# Nanobody mutations against a CSN8/PSMD8/EIF3K domain-containing protein

The target is a CSN8/PSMD8/EIF3K domain-containing protein from Endopterygota.

Target sequence: MAEAMKQTVGSMLKGIERYNPDNLPTLERYVEVQSRENSYDLEANLAVLKLYQFNPLSFNIDITCQILLKALTNLPHTDFILCKCLLYDKQKKSKEI

Starting nanobody, numbered sequentially along the chain: QVQLVESGGGSVQAGGSLRLSCAASGTTASDYSVGWFRQAPGKEREGVAALQPMFELTYYADSVKGRFTVSLDNAKNTVYLQMNSLKPEDTALYYCAAKNDFNGRKLRPERYDYWGQGTQVTVSA

Structure prediction before any mutation:
Amino acid sequence: MAEAMKQTVGSMLKGIERYNPDNLPTLERYVEVQSRENSYDLEANLAVLKLYQFNPLSFNIDITCQILLKALTNLPHTDFILCKCLLYDKQKKSKEI
Amino acid sequence: QVQLVESGGGSVQAGGSLRLSCAASGTTASDYSVGWFRQAPGKEREGVAALQPMFELTYYADSVKGRFTVSLDNAKNTVYLQMNSLKPEDTALYYCAAKNDFNGRKLRPERYDYWGQGTQVTVSA
């Protein structure tokens, strides 16, 4: 299940399609799956944050919180720093929690 | 070879229900994005509903939300479109389509690679 999703998401992130905001519903579901199944895919999660950076009206606070929490709990803090660097500086105050 | 065969179309009075079936062969439908589209005379083909079984996601056009439900029966490799509370404006030729590219909008016909021949739905006032 999660491995098939990882392969599919990997192909979605190739080339110009990684900038396509219409992919957000699929990528956001994949973020939610990572939380449920205790898995971690930093490349996909950073792609979501980058899409929010370029498409601020599509920003989703709940997904962003899941991404940040995963980065804090899984690996060296460098993953969390990378996630923070991609966040828009006008993000709502609640996103910092 | 991927093949899609629609069935279940017919004539019904407004307020009625129909269930369309899309039997897939040559592939496993759960590995694809599968969509239902319709085309009324003189109009362009429009997306009605779609599903991505792998991600447990469904998509609906605003005009059919709450009335139509898309689902998959894995054992029969068949996608269904349950149409309730039908209106005369739902009259159209309904198509099943599939794509293995998970990118982009799911209700846009341009990215679907495999199409059925269509089944007619007619809703009388």

Computation, not experiment, underlies every structure and every effect on binding reported here.

## Candidate 1

Predicted affinity class for p.Leu57Tyr, p.Asn103Ser and p.Gly104Ser: severely compromised. In the starting design, CDR2 residue Leu57 rests against target Arg29. In CDR3, Asn103 and the Gly104 backbone both hydrogen-bond to target Asn23, and Asn103 also contacts target Met12 and Glu17. The variant cannot be placed reliably on the target, and no single mutation can be blamed. The starting design stays.

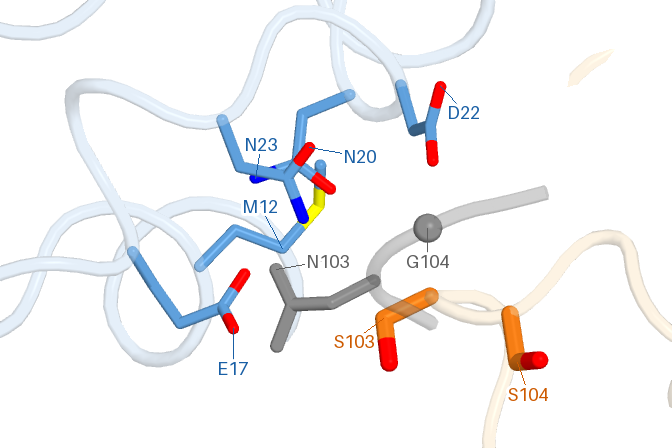
Binder p.Asn103Ser and p.Gly104Ser near target Met12, Glu17 and Asn23, with old side chains gray, new ones orange and target residues blue. Throughout, dashed lines are the polar contacts of just the one model drawn; some don't hold up in repeat predictions, and the text doesn't count them.

## Candidate 2

The p.Tyr59Leu variant is predicted to bind far worse than the starting design and is dropped. Tyr59, in CDR2, only grazes target Pro25 and Thr26, yet leucine leaves no dependable binding mode. Such light contacts do not explain the loss, although the aromatic ring may support the loop's shape.

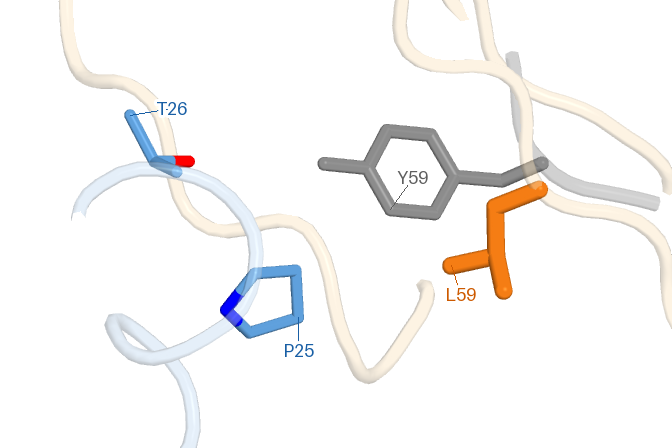
Binder p.Tyr59Leu beside target Pro25 and Thr26.

## Candidate 3

For p.Tyr32Leu with p.Arg105Lys, the prediction is an improvement on the best design so far, and both are carried forward. Position 32, in CDR1, has no persistent target contact with either side chain. In CDR3, Lys105 keeps the positive charge, packing and salt bridge that arginine offers target Asp22. The contacts thus do not explain the gain, and neither mutation can be credited alone.

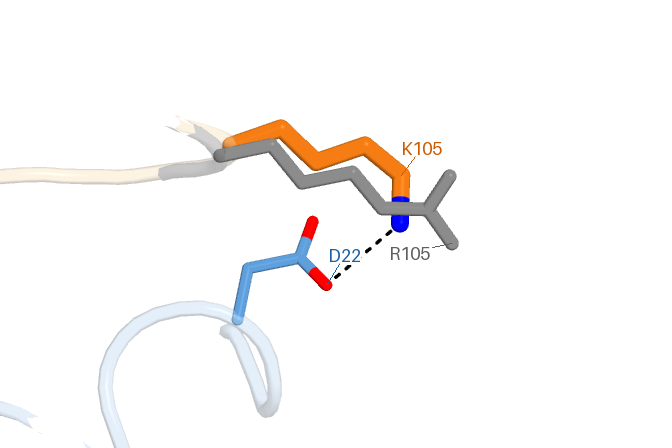
Binder p.Arg105Lys beside target Asp22.

## Candidate 4

Predicted affinity class for p.Leu57Met: compromised. Binder Leu57 here contacts target Thr26 and Arg29, whereas methionine contacts Pro25 and Arg29. Elsewhere, binder Lys105 loses its salt bridge to target Asp22. Both side chains are hydrophobic, but branched leucine may fit this helix surface better than the more flexible methionine. Leucine stays.

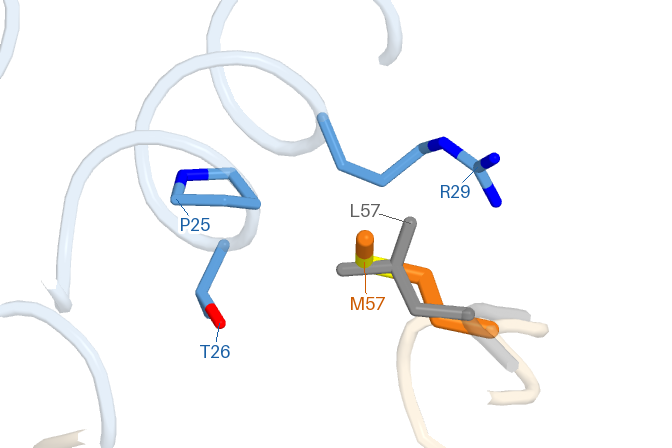
Binder p.Leu57Met with target Pro25, Thr26 and Arg29.

## Candidate 5

The variant carrying p.Asn103His, p.Gly104Leu and p.Lys106Thr is expected to bind much more weakly and is discarded. It enlarges both CDR3 residues that hydrogen-bond to target Asn23 and replaces a lysine that merely brushes target Asp22 and Thr26. No credible complex emerges. Crowding near Asn23 is plausible, but the three effects cannot be separated.

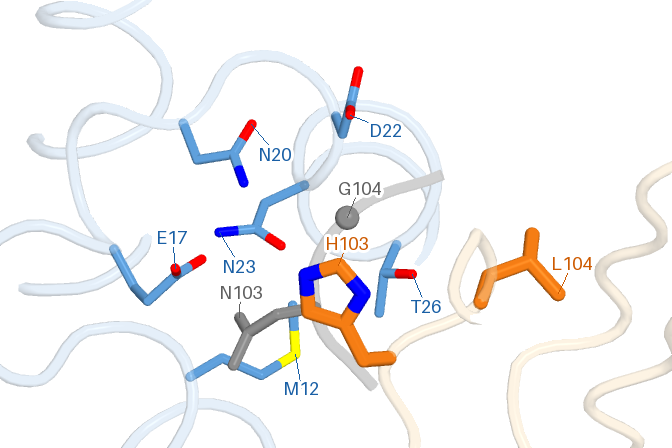
Binder p.Asn103His and p.Gly104Leu near target Met12, Glu17, Asp22 and Asn23.

## Candidate 6

For p.Phe102Gln, modelled binding improves on the best design so far, and the mutation is kept. Glutamine lies against target Thr8 and Met12, as phenylalanine does, while binder Lys105 loses its salt bridge to target Asp22. A smaller, polar side chain at this CDR3 position may suit the neighbouring threonine, though no new contact accounts for the gain.

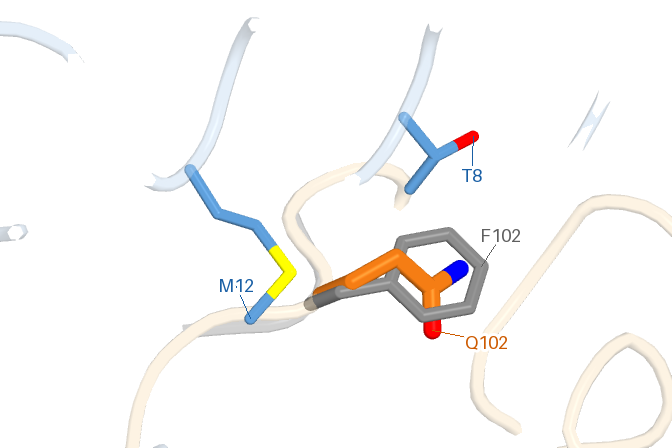
Binder p.Phe102Gln with target Thr8 and Met12.

## Candidate 7

Predicted affinity class for p.Phe55Val with p.Arg111Tyr: severely compromised. Phe55, in CDR2, spans target Met5, Thr8, Val9, Thr26 and Arg29, and its backbone hydrogen-bonds to Arg29. Arg111, in CDR3, forms a salt bridge with target Glu17. The variant has no reliable placement and is rejected. Valine probably cannot fill the space of the ring, but the simultaneous loss of charge prevents a firm attribution.

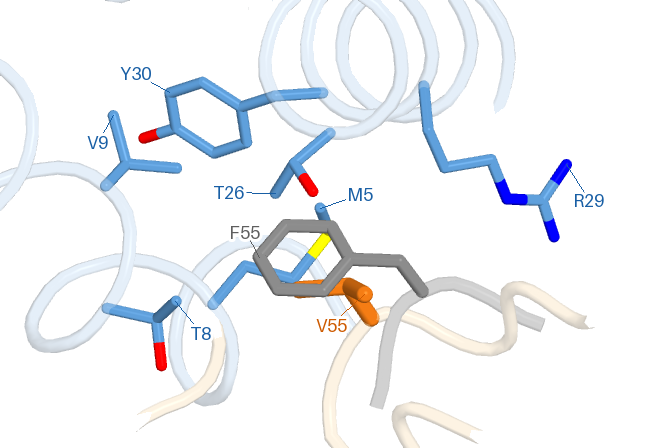
Binder p.Phe55Val among target Met5, Thr8, Val9, Thr26 and Arg29.

## Candidate 8

The p.Lys105Arg reversion is predicted to bind about as well as the best design so far, so lysine stays. Arginine keeps the packing against target Asp22 and restores the salt bridge. Either basic residue appears to suit this acidic site, and the bridge itself seems to add little.

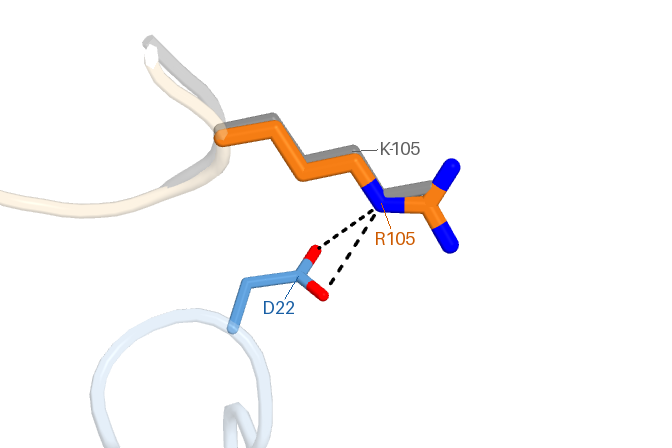
Binder p.Lys105Arg beside target Asp22.

## Candidate 9

For p.Glu56Asp with p.Leu57Phe, the prediction is a large regression, and neither is kept. Binder Glu56 forms a salt bridge with target Arg36, whereas the shorter aspartate pairs with target Arg29. The backbone hydrogen bond from position 56 to Arg29 persists, as does the packing of position 57 on that arginine. Reduced reach, added aromatic bulk or both may be responsible.

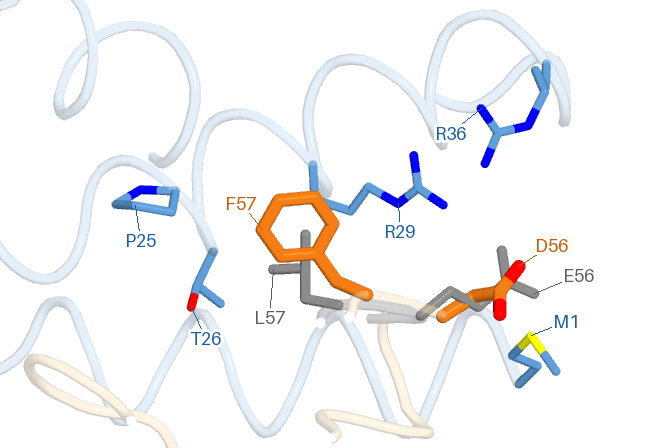
Binder p.Glu56Asp and p.Leu57Phe near target Pro25, Thr26, Arg29 and Arg36.

## Candidate 10

Predicted affinity class for p.Gly104Thr: severely compromised. The backbone hydrogen bond to target Asn23 disappears, and threonine only skims target Asn20, Asp22 and Asn23. Binder Arg111 also loses its salt bridge to target Glu17. The loop may depend on the small size or backbone freedom of glycine, which is retained.

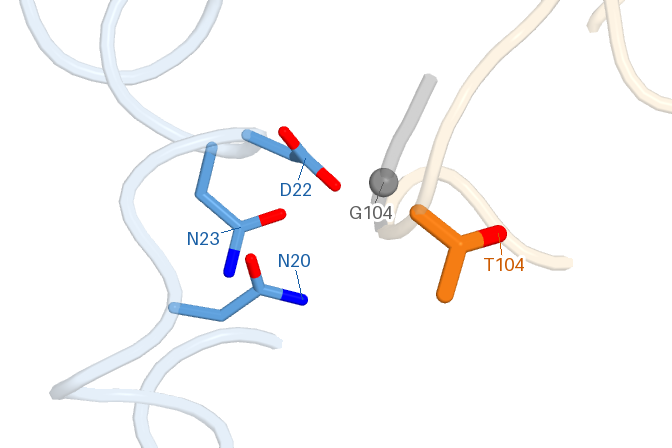
Binder p.Gly104Thr with target Asn20, Asp22 and Asn23.

## Candidate 11

The p.Arg111Lys variant is expected to bind about the same and is not adopted. Lysine preserves the charge but gives up the salt bridge to target Glu17 and makes no lasting target contact. This ion pair therefore seems dispensable, as solvent-exposed salt bridges often are.

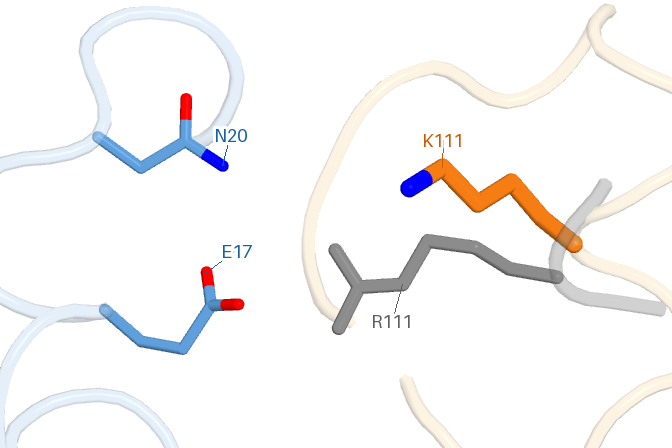
Binder p.Arg111Lys with target Glu17 and Asn20.

## Candidate 12

For p.Gly104Pro, modelled binding falls far below the best design so far, and glycine stays. Proline sits against target Asn23 without the backbone hydrogen bond. Binder Asn103 loses its own bond to Asn23 and its packing on target Met12 and Glu17, although binder Leu57 gains contact with target Thr26. Proline lacks an amide hydrogen and restricts the backbone, so it probably distorts this part of CDR3.

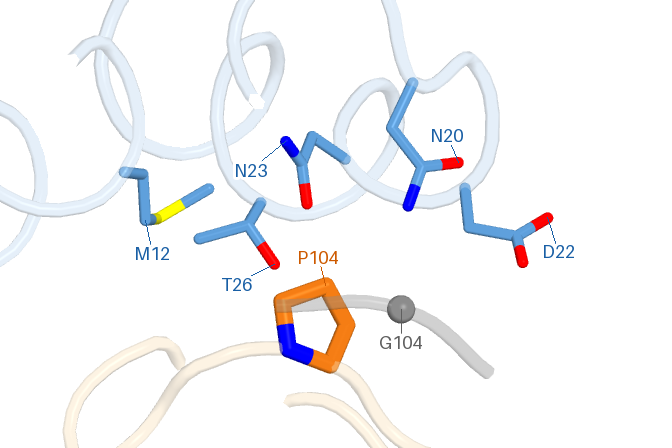
Binder p.Gly104Pro near target Met12, Asn20, Asp22 and Asn23.

## Candidate 13

Predicted affinity class for p.Met54Tyr with p.Asn103Phe: severely compromised. In CDR2, position 54 exchanges contacts with target Met5 and Thr8 for target Ala4. Binder Phe103 keeps target Met12 and Glu17 and adds Ser11, but loses the hydrogen bond to Asn23. One or both rings may be too bulky for these sites. The pair is discarded.

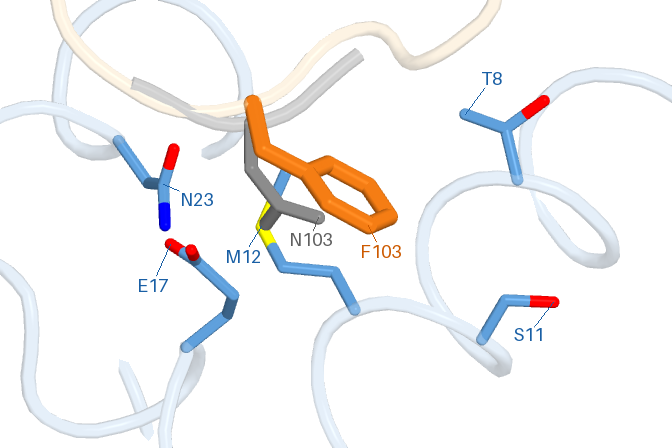
Binder p.Asn103Phe among target Ser11, Met12, Glu17 and Asn23.

## Candidate 14

The variant with p.Leu57Lys and p.Lys105Tyr is predicted to bind far worse and is dropped. It puts a positive charge where binder Leu57 meets target Arg29 and removes one beside target Asp22. Either change could be electrostatically unfavorable, but the variant's position on the target is too uncertain to show new contacts.

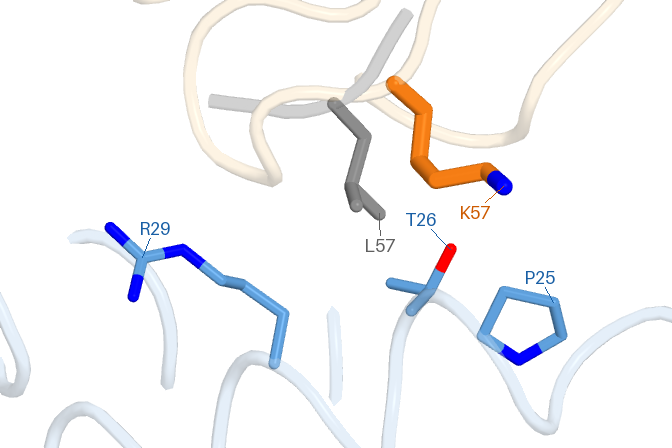
Binder p.Leu57Lys with target Pro25, Thr26 and Arg29.

## Candidate 15

For p.Lys105Leu with p.Lys106Ser, the computed result is a large regression, and both lysines stay. Binder Lys105 lies against target Asp22, while Lys106 has only a glancing contact with target Thr26. Their replacement yields no trustworthy complex. Positive charge near Asp22 may matter even without a steady salt bridge, although neither mutation is tested alone.

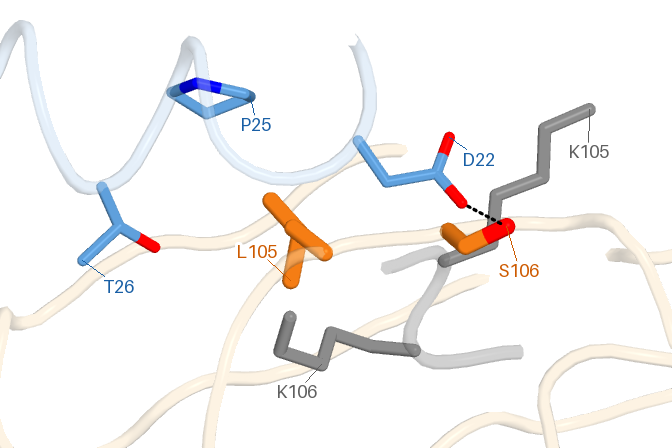
Binder p.Lys105Leu and p.Lys106Ser near target Asp22, Pro25 and Thr26.

## Candidate 16

Predicted affinity class for p.Gly104Ser: severely compromised. Serine preserves the backbone hydrogen bond to target Asn23, so the contacts do not explain the loss. Together with the threonine and proline results, this suggests that the site needs a backbone shape or close approach that glycine best allows. The same mutation may contribute to the loss in candidate 1. Glycine is retained.

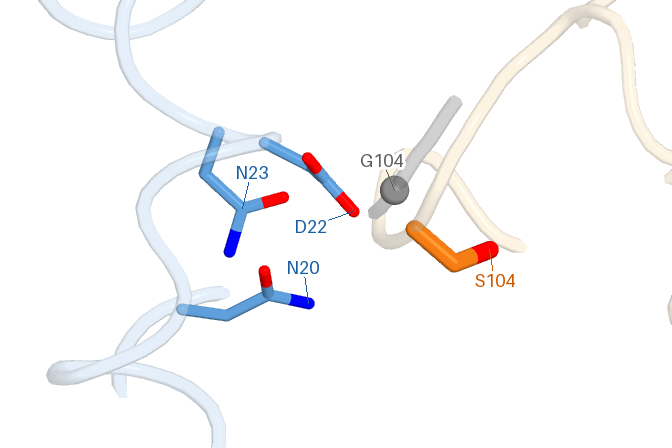
Binder p.Gly104Ser with target Asn20, Asp22 and Asn23.

## Candidate 17

The variant combining p.Ser33Val, p.Met54Arg and p.Asn103Ser is predicted to bind better, and all three are carried forward. Binder Arg54 trades methionine's packing on target Met5 and Thr8 for contact with Ala4 and a hydrogen bond to Thr8. Binder Ser103 keeps target Met12 but gives up Glu17 and Asn23, while CDR1 position 33 still makes no steady contact.

Elsewhere, binder Tyr59 settles against target Pro25, and binder Arg111 loses its salt bridge to target Glu17. The new hydrogen bond may help, but the gain belongs to the three mutations together.

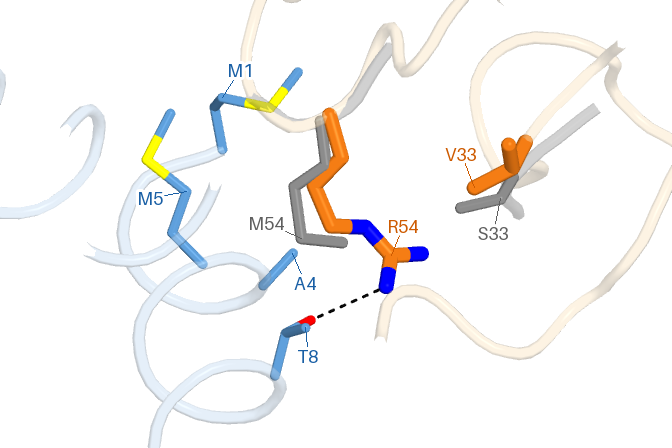
Binder p.Met54Arg and p.Ser33Val, shown with target Met1, Ala4, Met5 and Thr8.

## Candidate 18

For p.Arg54Phe, p.Leu57Glu and p.Lys105His, the prediction is a large regression from the best design so far, and none is kept. Phenylalanine cannot reproduce arginine's side-chain hydrogen bonding near target Thr8, glutamate replaces a hydrophobic contact with target Arg29, and mostly neutral histidine offers less charge to target Asp22. No binding mode is dependable, so each remains only a possible cause.

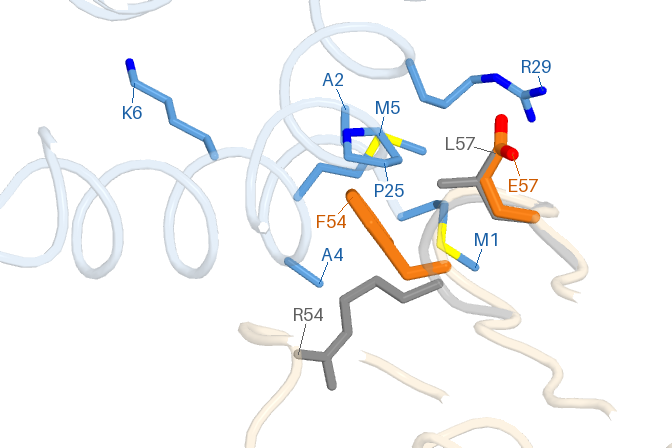
Binder p.Leu57Glu and p.Arg54Phe, laid onto the earlier design's pose, near target Ala4, Met5, Pro25 and Arg29.

## Final design and target preferences

Candidate 17 is the best design overall. It carries p.Tyr32Leu, p.Ser33Val, p.Met54Arg, p.Phe102Gln, p.Asn103Ser and p.Arg105Lys. Its interface is modelled with confidence, and it is predicted to bind far better than the starting nanobody.

Final sequence: QVQLVESGGGSVQAGGSLRLSCAASGTTASDLVVGWFRQAPGKEREGVAALQPRFELTYYADSVKGRFTVSLDNAKNTVYLQMNSLKPEDTALYYCAAKNDQSGKKLRPERYDYWGQGTQVTVSA

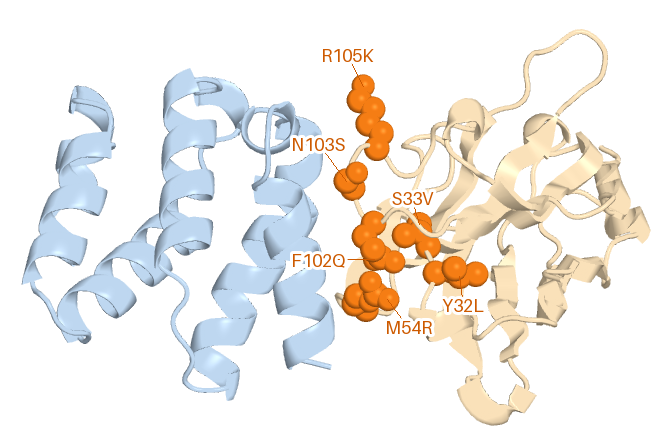
The final complex, with the target pale blue, the binder pale orange and side chains that differ from the start as orange spheres.

The predictions favor a binder that covers this largely helical site with CDR2 and CDR3. In CDR2, aromatic Phe55 makes the broadest contact, from target Met5 and Val9 across to Thr26 and Arg29. Around it, binder Gln52 and Arg54 hydrogen-bond to target Thr26 and Thr8, respectively, and acidic Glu56 reaches target Arg36. Single mutations support leucine over methionine at binder position 57, against target Arg29, and tyrosine over leucine at position 59, against target Pro25.

In CDR3, the clearest predicted preference is glycine at 104, with its backbone bonded to target Asn23. Glutamine is favored over phenylalanine at binder position 102, beside target Thr8. Position 103 accommodates small polar residues beside target Met12, and position 105 accepts lysine or arginine facing target Asp22. The individual salt bridges to target Glu17 and Asp22 appear optional.

The predictions argue most directly against adding a side chain at binder position 104 or replacing Tyr59 with leucine. They also disfavor a smaller residue at 55 or 56, aromatic or charged residues at 57, rings at 54 or 103, and loss of positive charge at 105, although these cautions rest only on combined mutations.